An exposed glutamate, met by a cluster of nanobody arginines, marks this site on bacterial large ribosomal subunit protein uL22. The surrounding surface is mostly helical, with an acidic stretch, a basic flank and a small hydrophobic patch.

Target sequence: MEAKAMSRWVRVSYDKTRLLTREIQGKKVDEALKFTRFAKTKSAKPVRKCLESAIANAEENYDMDVETLYVKEARVDKGPFLKRVVPNSRGRADLQKKRTSHIMIVVSDEIPGKKKSTTTKKGEADQSAAS

Starting nanobody (VHH) sequence: QVQLVESGGGLVQTGDSLRLSCAASGRTDYLLQMGWFRQAPGKERELVAAIRILMGETYYADFAKGRFTISRDNAKNMLYLRMSSLKPEDTAVYYCAATERLVRWTREEGYAYWGQGTQVTVSS

In silico complex, binder last:
Amino acid sequence: MEAKAMSRWVRVSYDKTRLLTREIQGKKVDEALKFTRFAKTKSAKPVRKCLESAIANAEENYDMDVETLYVKEARVDKGPFLKRVVPNSRGRADLQKKRTSHIMIVVSDEIPGKKKSTTTKKGEADQSAAS
Amino acid sequence: QVQLVESGGGLVQTGDSLRLSCAASGRTDYLLQMGWFRQAPGKERELVAAIRILMGETYYADFAKGRFTISRDNAKNMLYLRMSSLKPEDTAVYYCAATERLVRWTREEGYAYWGQGTQVTVSS
């Protein structure tokens, strides 16, 4: 099962934020929260807030076990930049471009390819493969 | 490496309010979750309320909803439980608990650090 959160229109550097999201991908949510809490980049707080929302969504909306959650995907996309037209004919060329980024974090309770705890004894699958 | 000290317990009457405090000291920067548990005589310890320190999300046991409020002062490393409309059933030892992990709200085994407890007695 998965839960996600998005933070759109965040005024952060795409490149620096992407470095941060790459660092937390694959980590348990405990480790990711600590990492973003103590990271010294300007992007740390928005990424942490998005991660917190994803964790809350997992627990509140899908009743997932927070102790098993890990960051399955943490990505940043370039958002559109906002243009502000200055009131003169050259003011359109004076457009203040405010870059935005979209942060998306997906958390999961099933580690990719590493479901070590067999949820069943595989009796059904083994019977099928008992050829 | 984290020490927790509760205070604010005592004897009160039905309907009274009381605020419990928990002072955390030591290596508190890594704490992610704190909570209040209680244990009445002859009963198992049960969660009262908990808070995720970074996320601010709170959880309340059914008996606490609407009557109790958990809060935290990060600058002072203090956890509070404001209890109002107290009933004799609320009589118990109240414990502060903390952990450096995100754990299920009610799973007491997930909380690594515990205080010694403070007695709350609610008379009729």

All structures, and all judgements that a mutation strengthens, weakens or maintains binding, are computed rather than measured. Residues are numbered sequentially along each chain, not by an antibody scheme. The glutamate is target Glu67, which faces the binder's CDR3 loop. CDR1 lies against target Asp30, Arg37 and Phe38, while CDR2 reaches from Arg37 to the helix bearing Glu52, Ile55 and Glu59. Each candidate is built on and compared with the baseline, the best design so far, initially the starting nanobody.

Y30T+R52F underperforms by a wide margin in silico. In the baseline, CDR1 Tyr30 rests against target Phe38 and CDR2 Arg52 forms a salt bridge with target Glu59. The candidate cannot be placed reliably on the target. Losing the aromatic packing, the charge pair or both could be responsible.

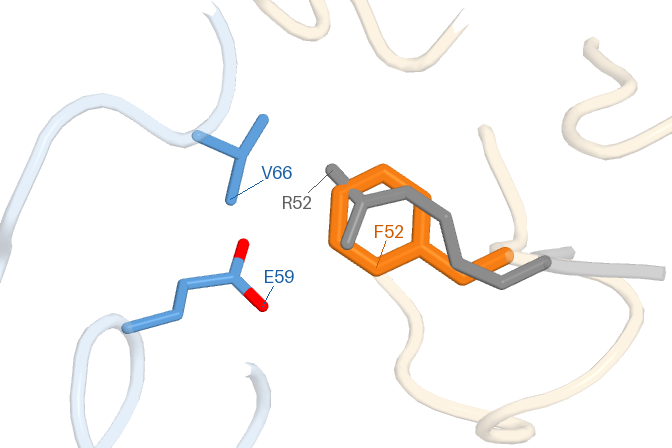
R52F near target Glu59 and Val66, with the old side chain in gray, the new one in orange and target residues in blue. In every panel, a dashed line is a polar contact in that particular model; only those that persist from model to model count as bonds in the text.

With L31P+L102Q, predicted affinity is far lower, and no dependable binding mode emerges. Binder Leu31 normally makes a backbone hydrogen bond with target Arg37, which proline might disturb. CDR3 Leu102 hydrogen-bonds through backbone to target Asp30 and covers Leu33, Ile55 and Val66, a nonpolar patch that probably suits glutamine poorly.

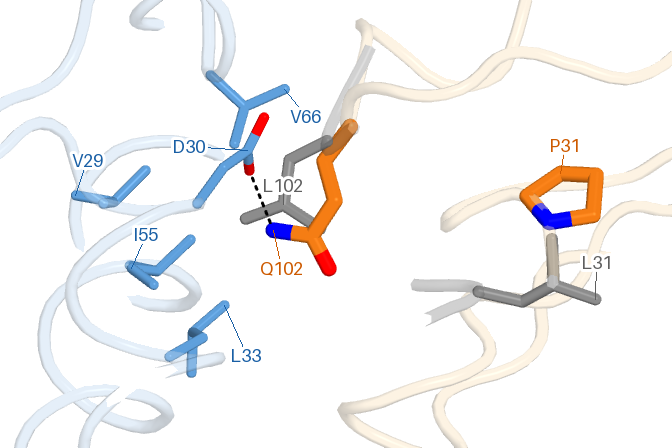
L102Q and L31P, with target Asp30, Leu33, Ile55 and Val66.

L32I+V103I leaves predicted affinity about level and is not carried forward. Binder residue 32 shifts its packing from target Asp30 to Leu33, which binder Leu102 no longer contacts. Ile103 lies against target Glu67 as valine does, and binder Arg107 gains packing there. These conservative mutations appear mainly to redistribute contacts.

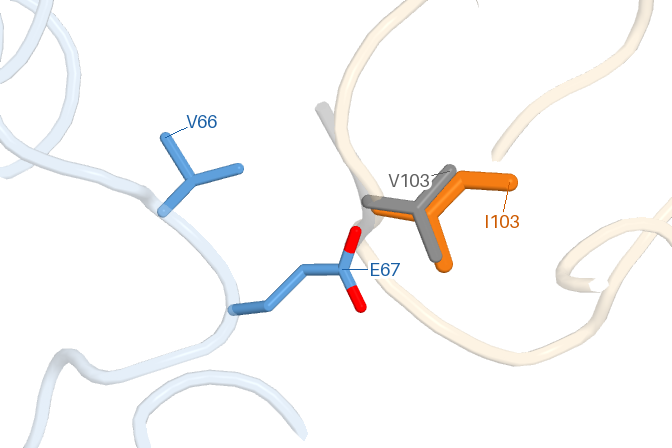
V103I beside target Val66 and Glu67.

The modelled interface deteriorates with V103A+R107K. Binder Val103 packs against target Glu67, whereas alanine only grazes Val66 and Glu67. Lys107 keeps the salt bridge that arginine makes to Glu67. Reduced packing is a plausible cause, although lysine's more limited hydrogen bonding may also matter.

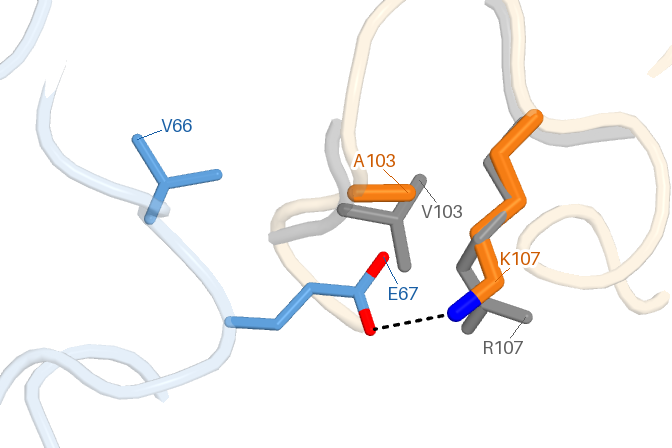
V103A and R107K facing target Val66 and Glu67.

D29L+V103T lowers predicted affinity sharply, leaving the binder's placement uncertain. Baseline Asp29 has a backbone hydrogen bond with target Arg37 and touches Phe38, and leucine may alter that part of CDR1. Threonine retains the branched shape of binder Val103 but adds a hydroxyl where it meets target Glu67. Their effects cannot be separated.

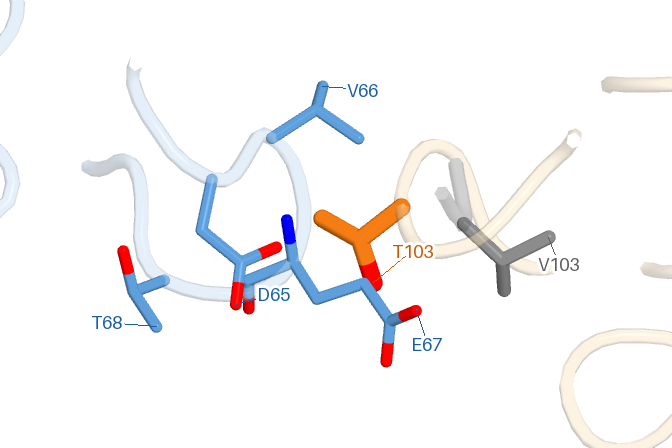
V103T superimposed on the baseline pose, near target Asp65, Val66, Glu67 and Thr68.

The M55Q+L102T candidate underperforms in silico. CDR2 Met55 contacts target Glu52 and Ile55, but glutamine retains only Glu52. Binder Thr102 keeps the backbone bond to target Asp30, adds another hydrogen bond there and still touches Val66, yet loses Leu33 and Ile55. Although binder Leu54 picks up Leu33, the gains apparently fail to repay the lost hydrophobic coverage.

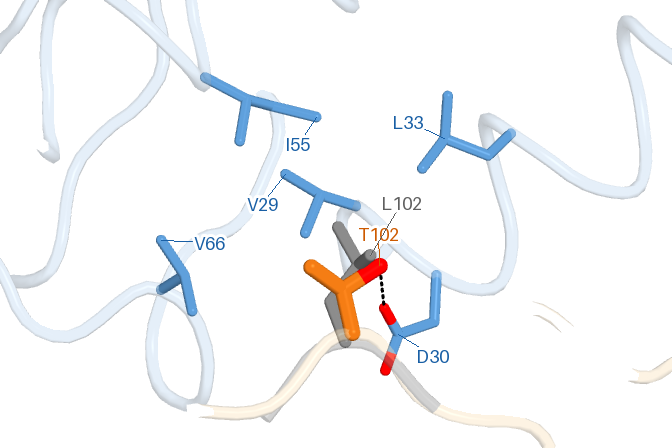
L102T among target Asp30, Leu33, Ile55 and Val66.

For R101Y+L102F, the modelled interface deteriorates severely, and no trustworthy arrangement is found. Tyrosine cannot reproduce the salt bridge between binder Arg101 and target Glu67. Phenylalanine keeps position 102 hydrophobic, but its rigid ring may not fit where leucine meets target Leu33, Ile55 and Val66.

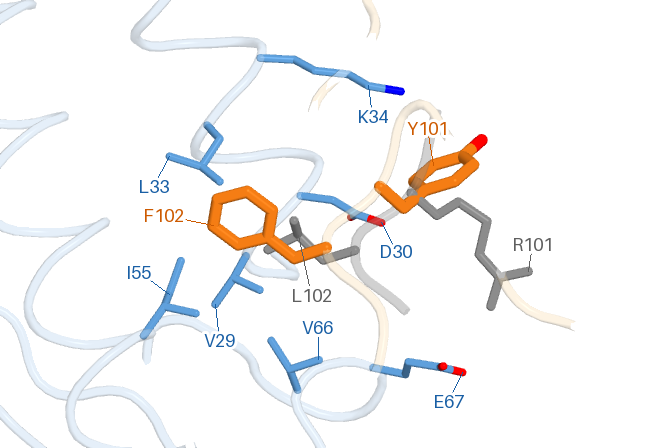
L102F and R101Y, with target Asp30, Leu33, Ile55, Val66 and Glu67.

L31G+V103A has lower predicted affinity than the baseline. Binder residue 31 loses its backbone bond with target Arg37 and makes no lasting contact, perhaps because glycine loosens CDR1. Ala103 still packs against target Glu67 here, but the salt bridges from binder Arg101 to Glu67 and from binder Arg104 to target Asp65 disappear, suggesting effects beyond the mutated positions.

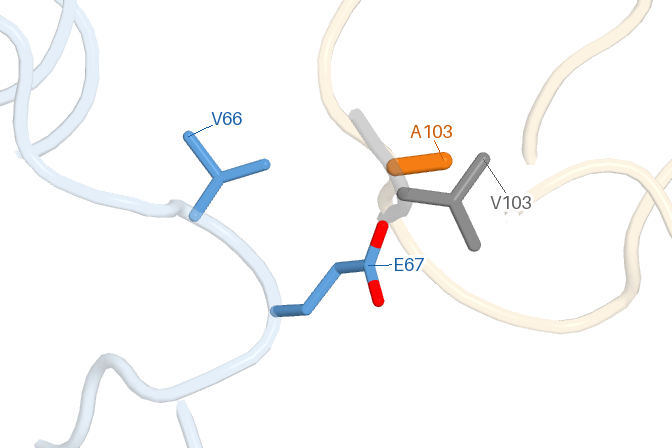
V103A next to target Val66 and Glu67.

R101I+R107E falls far behind in silico and yields no reliable complex. Both CDR3 arginines form salt bridges with target Glu67 in the baseline. Isoleucine removes one positive charge and glutamate reverses the other, probably turning attraction to this acidic region into repulsion.

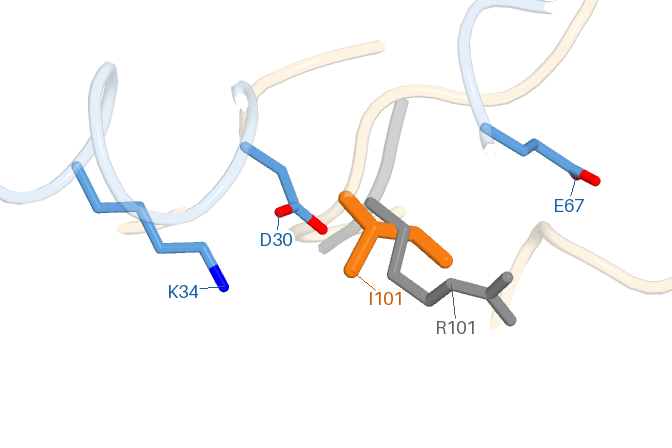
R101I with target Asp30, Lys34 and Glu67.

D29G+L54E outperforms the baseline in silico. CDR2 Leu54 simply packs against target Arg37, whereas glutamate preserves that packing and adds salt bridges to target Arg37 and Arg48, despite the like charge of nearby Glu52. Binder Gly29 keeps the backbone bond to Arg37 but gives up target Phe38, and binder Arg101 loses its bridge to Glu67. Matching the basic flank is the likely benefit, though neither mutation is tested alone. Both enter the baseline.

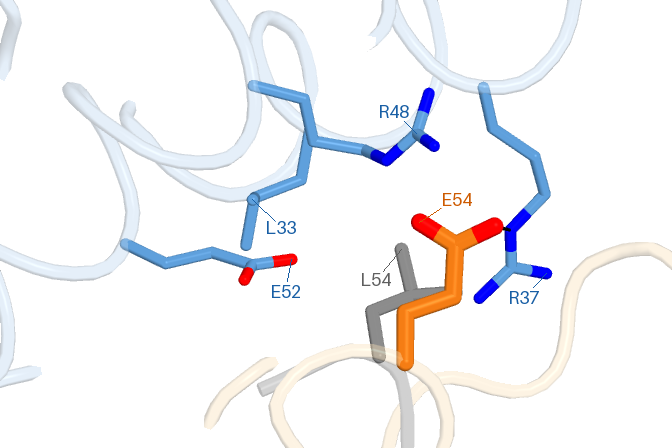
L54E among target Leu33, Arg37, Arg48 and Glu52.

Predicted affinity drops steeply with R104A+R107Q. In the updated baseline, binder Arg104 packs and forms salt bridges with target Asp65 and Glu67, and Arg107 does likewise with Glu67. Alanine preserves only the backbone bond to Glu67, which glutamine scarcely reaches. Binder Arg101 regains its bridge to Glu67 but approaches the similarly charged target Lys28, and binder Leu102 loses its bond to Asp30. Arg101 seemingly cannot replace the missing arginines.

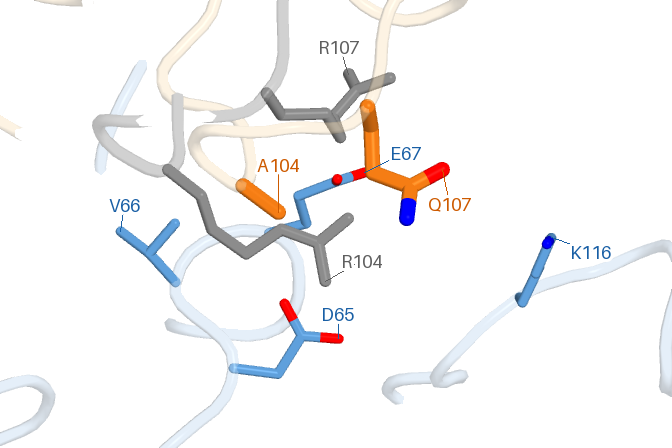
R104A and R107Q, with target Asp65, Val66, Glu67 and Lys116.

Y30R+R104T underperforms heavily in silico, with no credible placement on the target. Arginine replaces the binder ring that lies against target Phe38 and brings positive charge toward the basic flank. Threonine lacks the reach and charge with which binder Arg104 engages target Asp65 and Glu67. Either could contribute.

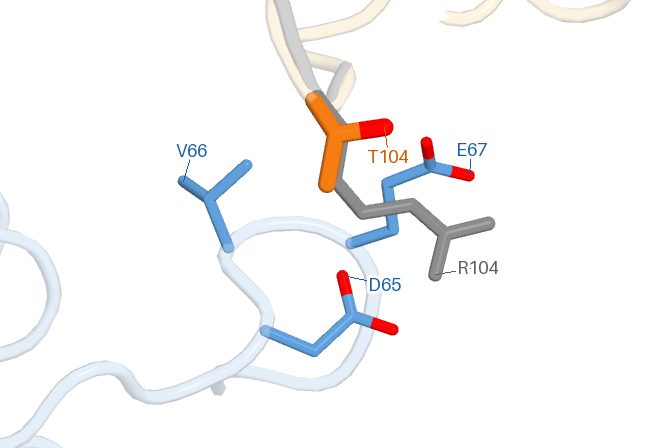
R104T overlaid on the baseline pose, beside target Asp65, Val66 and Glu67.

With Y30H+L32H, the modelled interface deteriorates greatly. Binder His30 still meets target Phe38, as tyrosine does, and residue 32 moves from target Asp30 to Leu33. These modest contact changes do not explain so large a decline, although histidine's polarity may be unwelcome here.

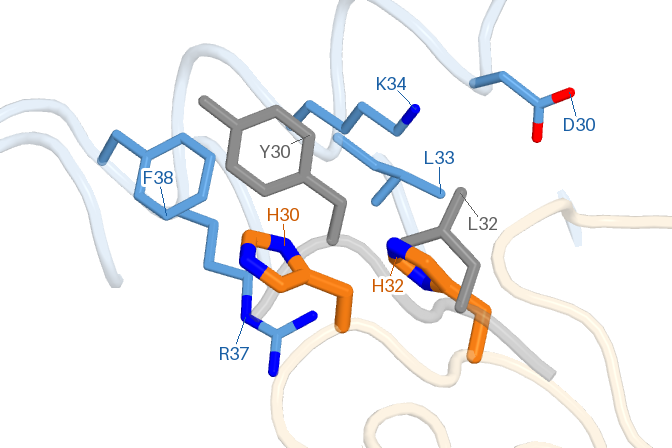
L32H and Y30H opposite target Asp30, Leu33, Lys34, Arg37 and Phe38.

I53K+L102K gives much lower predicted affinity and an unresolved binding mode. CDR2 Ile53 has no persistent target contact, so any effect there may be indirect. Binder Leu102 bonds through backbone to target Asp30 and rests on Ile55 and Val66, where burying a lysine's charge would probably be costly.

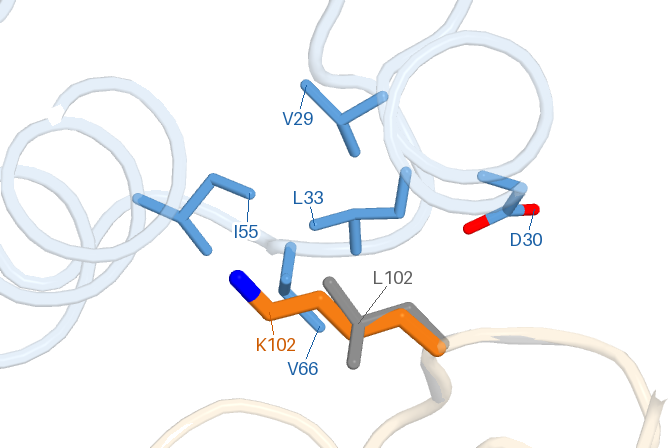
L102K placed on the baseline pose, near target Asp30, Leu33, Ile55 and Val66.

With E57R+V103I, the modelled interface improves, and both mutations are kept. CDR2 Glu57 sits near the like charges of target Glu59 and Glu60, whereas arginine packs against Glu60 and forms a salt bridge with it. Binder Ile103 maintains valine's contact with target Glu67. V103I also appears in an earlier, neutral candidate, so the charge reversal is the likelier cause, though it is not isolated.

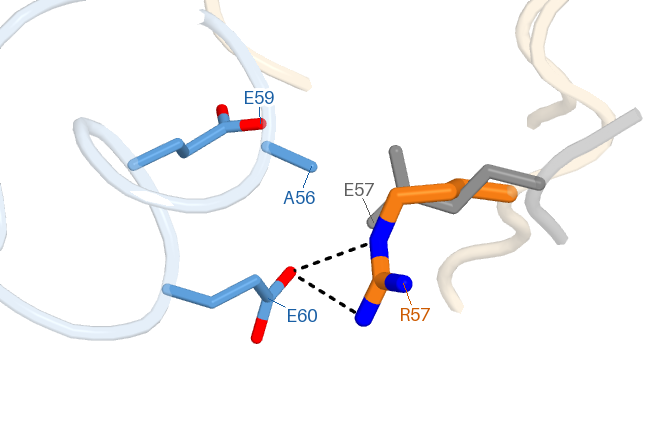
E57R beside target Ala56, Glu59 and Glu60.

The best design overall is D29G+L54E+E57R+V103I. It outperforms the starting nanobody in silico, and its interface is predicted with moderate confidence.

Final sequence: QVQLVESGGGLVQTGDSLRLSCAASGRTGYLLQMGWFRQAPGKERELVAAIRIEMGRTYYADFAKGRFTISRDNAKNMLYLRMSSLKPEDTAVYYCAATERLIRWTREEGYAYWGQGTQVTVSS

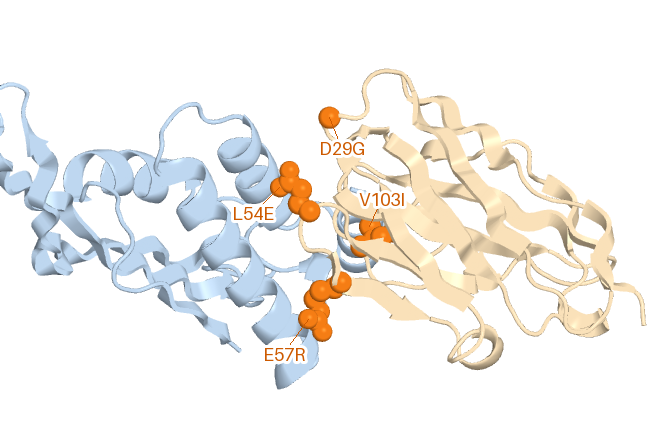
The final complex, with the target in pale blue, the binder in pale orange and side chains that differ from the start as orange spheres.

The predictions favor a binder that matches the target's charges locally, although paired mutations make each positional preference an inference. In CDR2, that means an acidic residue at 54 facing target Arg37 and Arg48, and arginines at 52 and 57 facing target Glu59 and Glu60. In CDR3, it means long, positive side chains at 104 and 107 for the region of target Asp65 and Glu67.

Alongside these charges, the models favor nonpolar packing: binder Leu102 on target Ile55 and Val66, binder Met55 on target Ile55 and Ala56, and valine or isoleucine at 103 against target Glu67. In CDR1, they favor Tyr30 against target Phe38 and an aliphatic residue at 32, with positions 29 and 31 keeping their backbone bonds to target Arg37. They disfavor candidates that put polar, charged or aromatic residues at 102, shrink 103 to alanine, replace Tyr30 or strip positive charge from CDR3.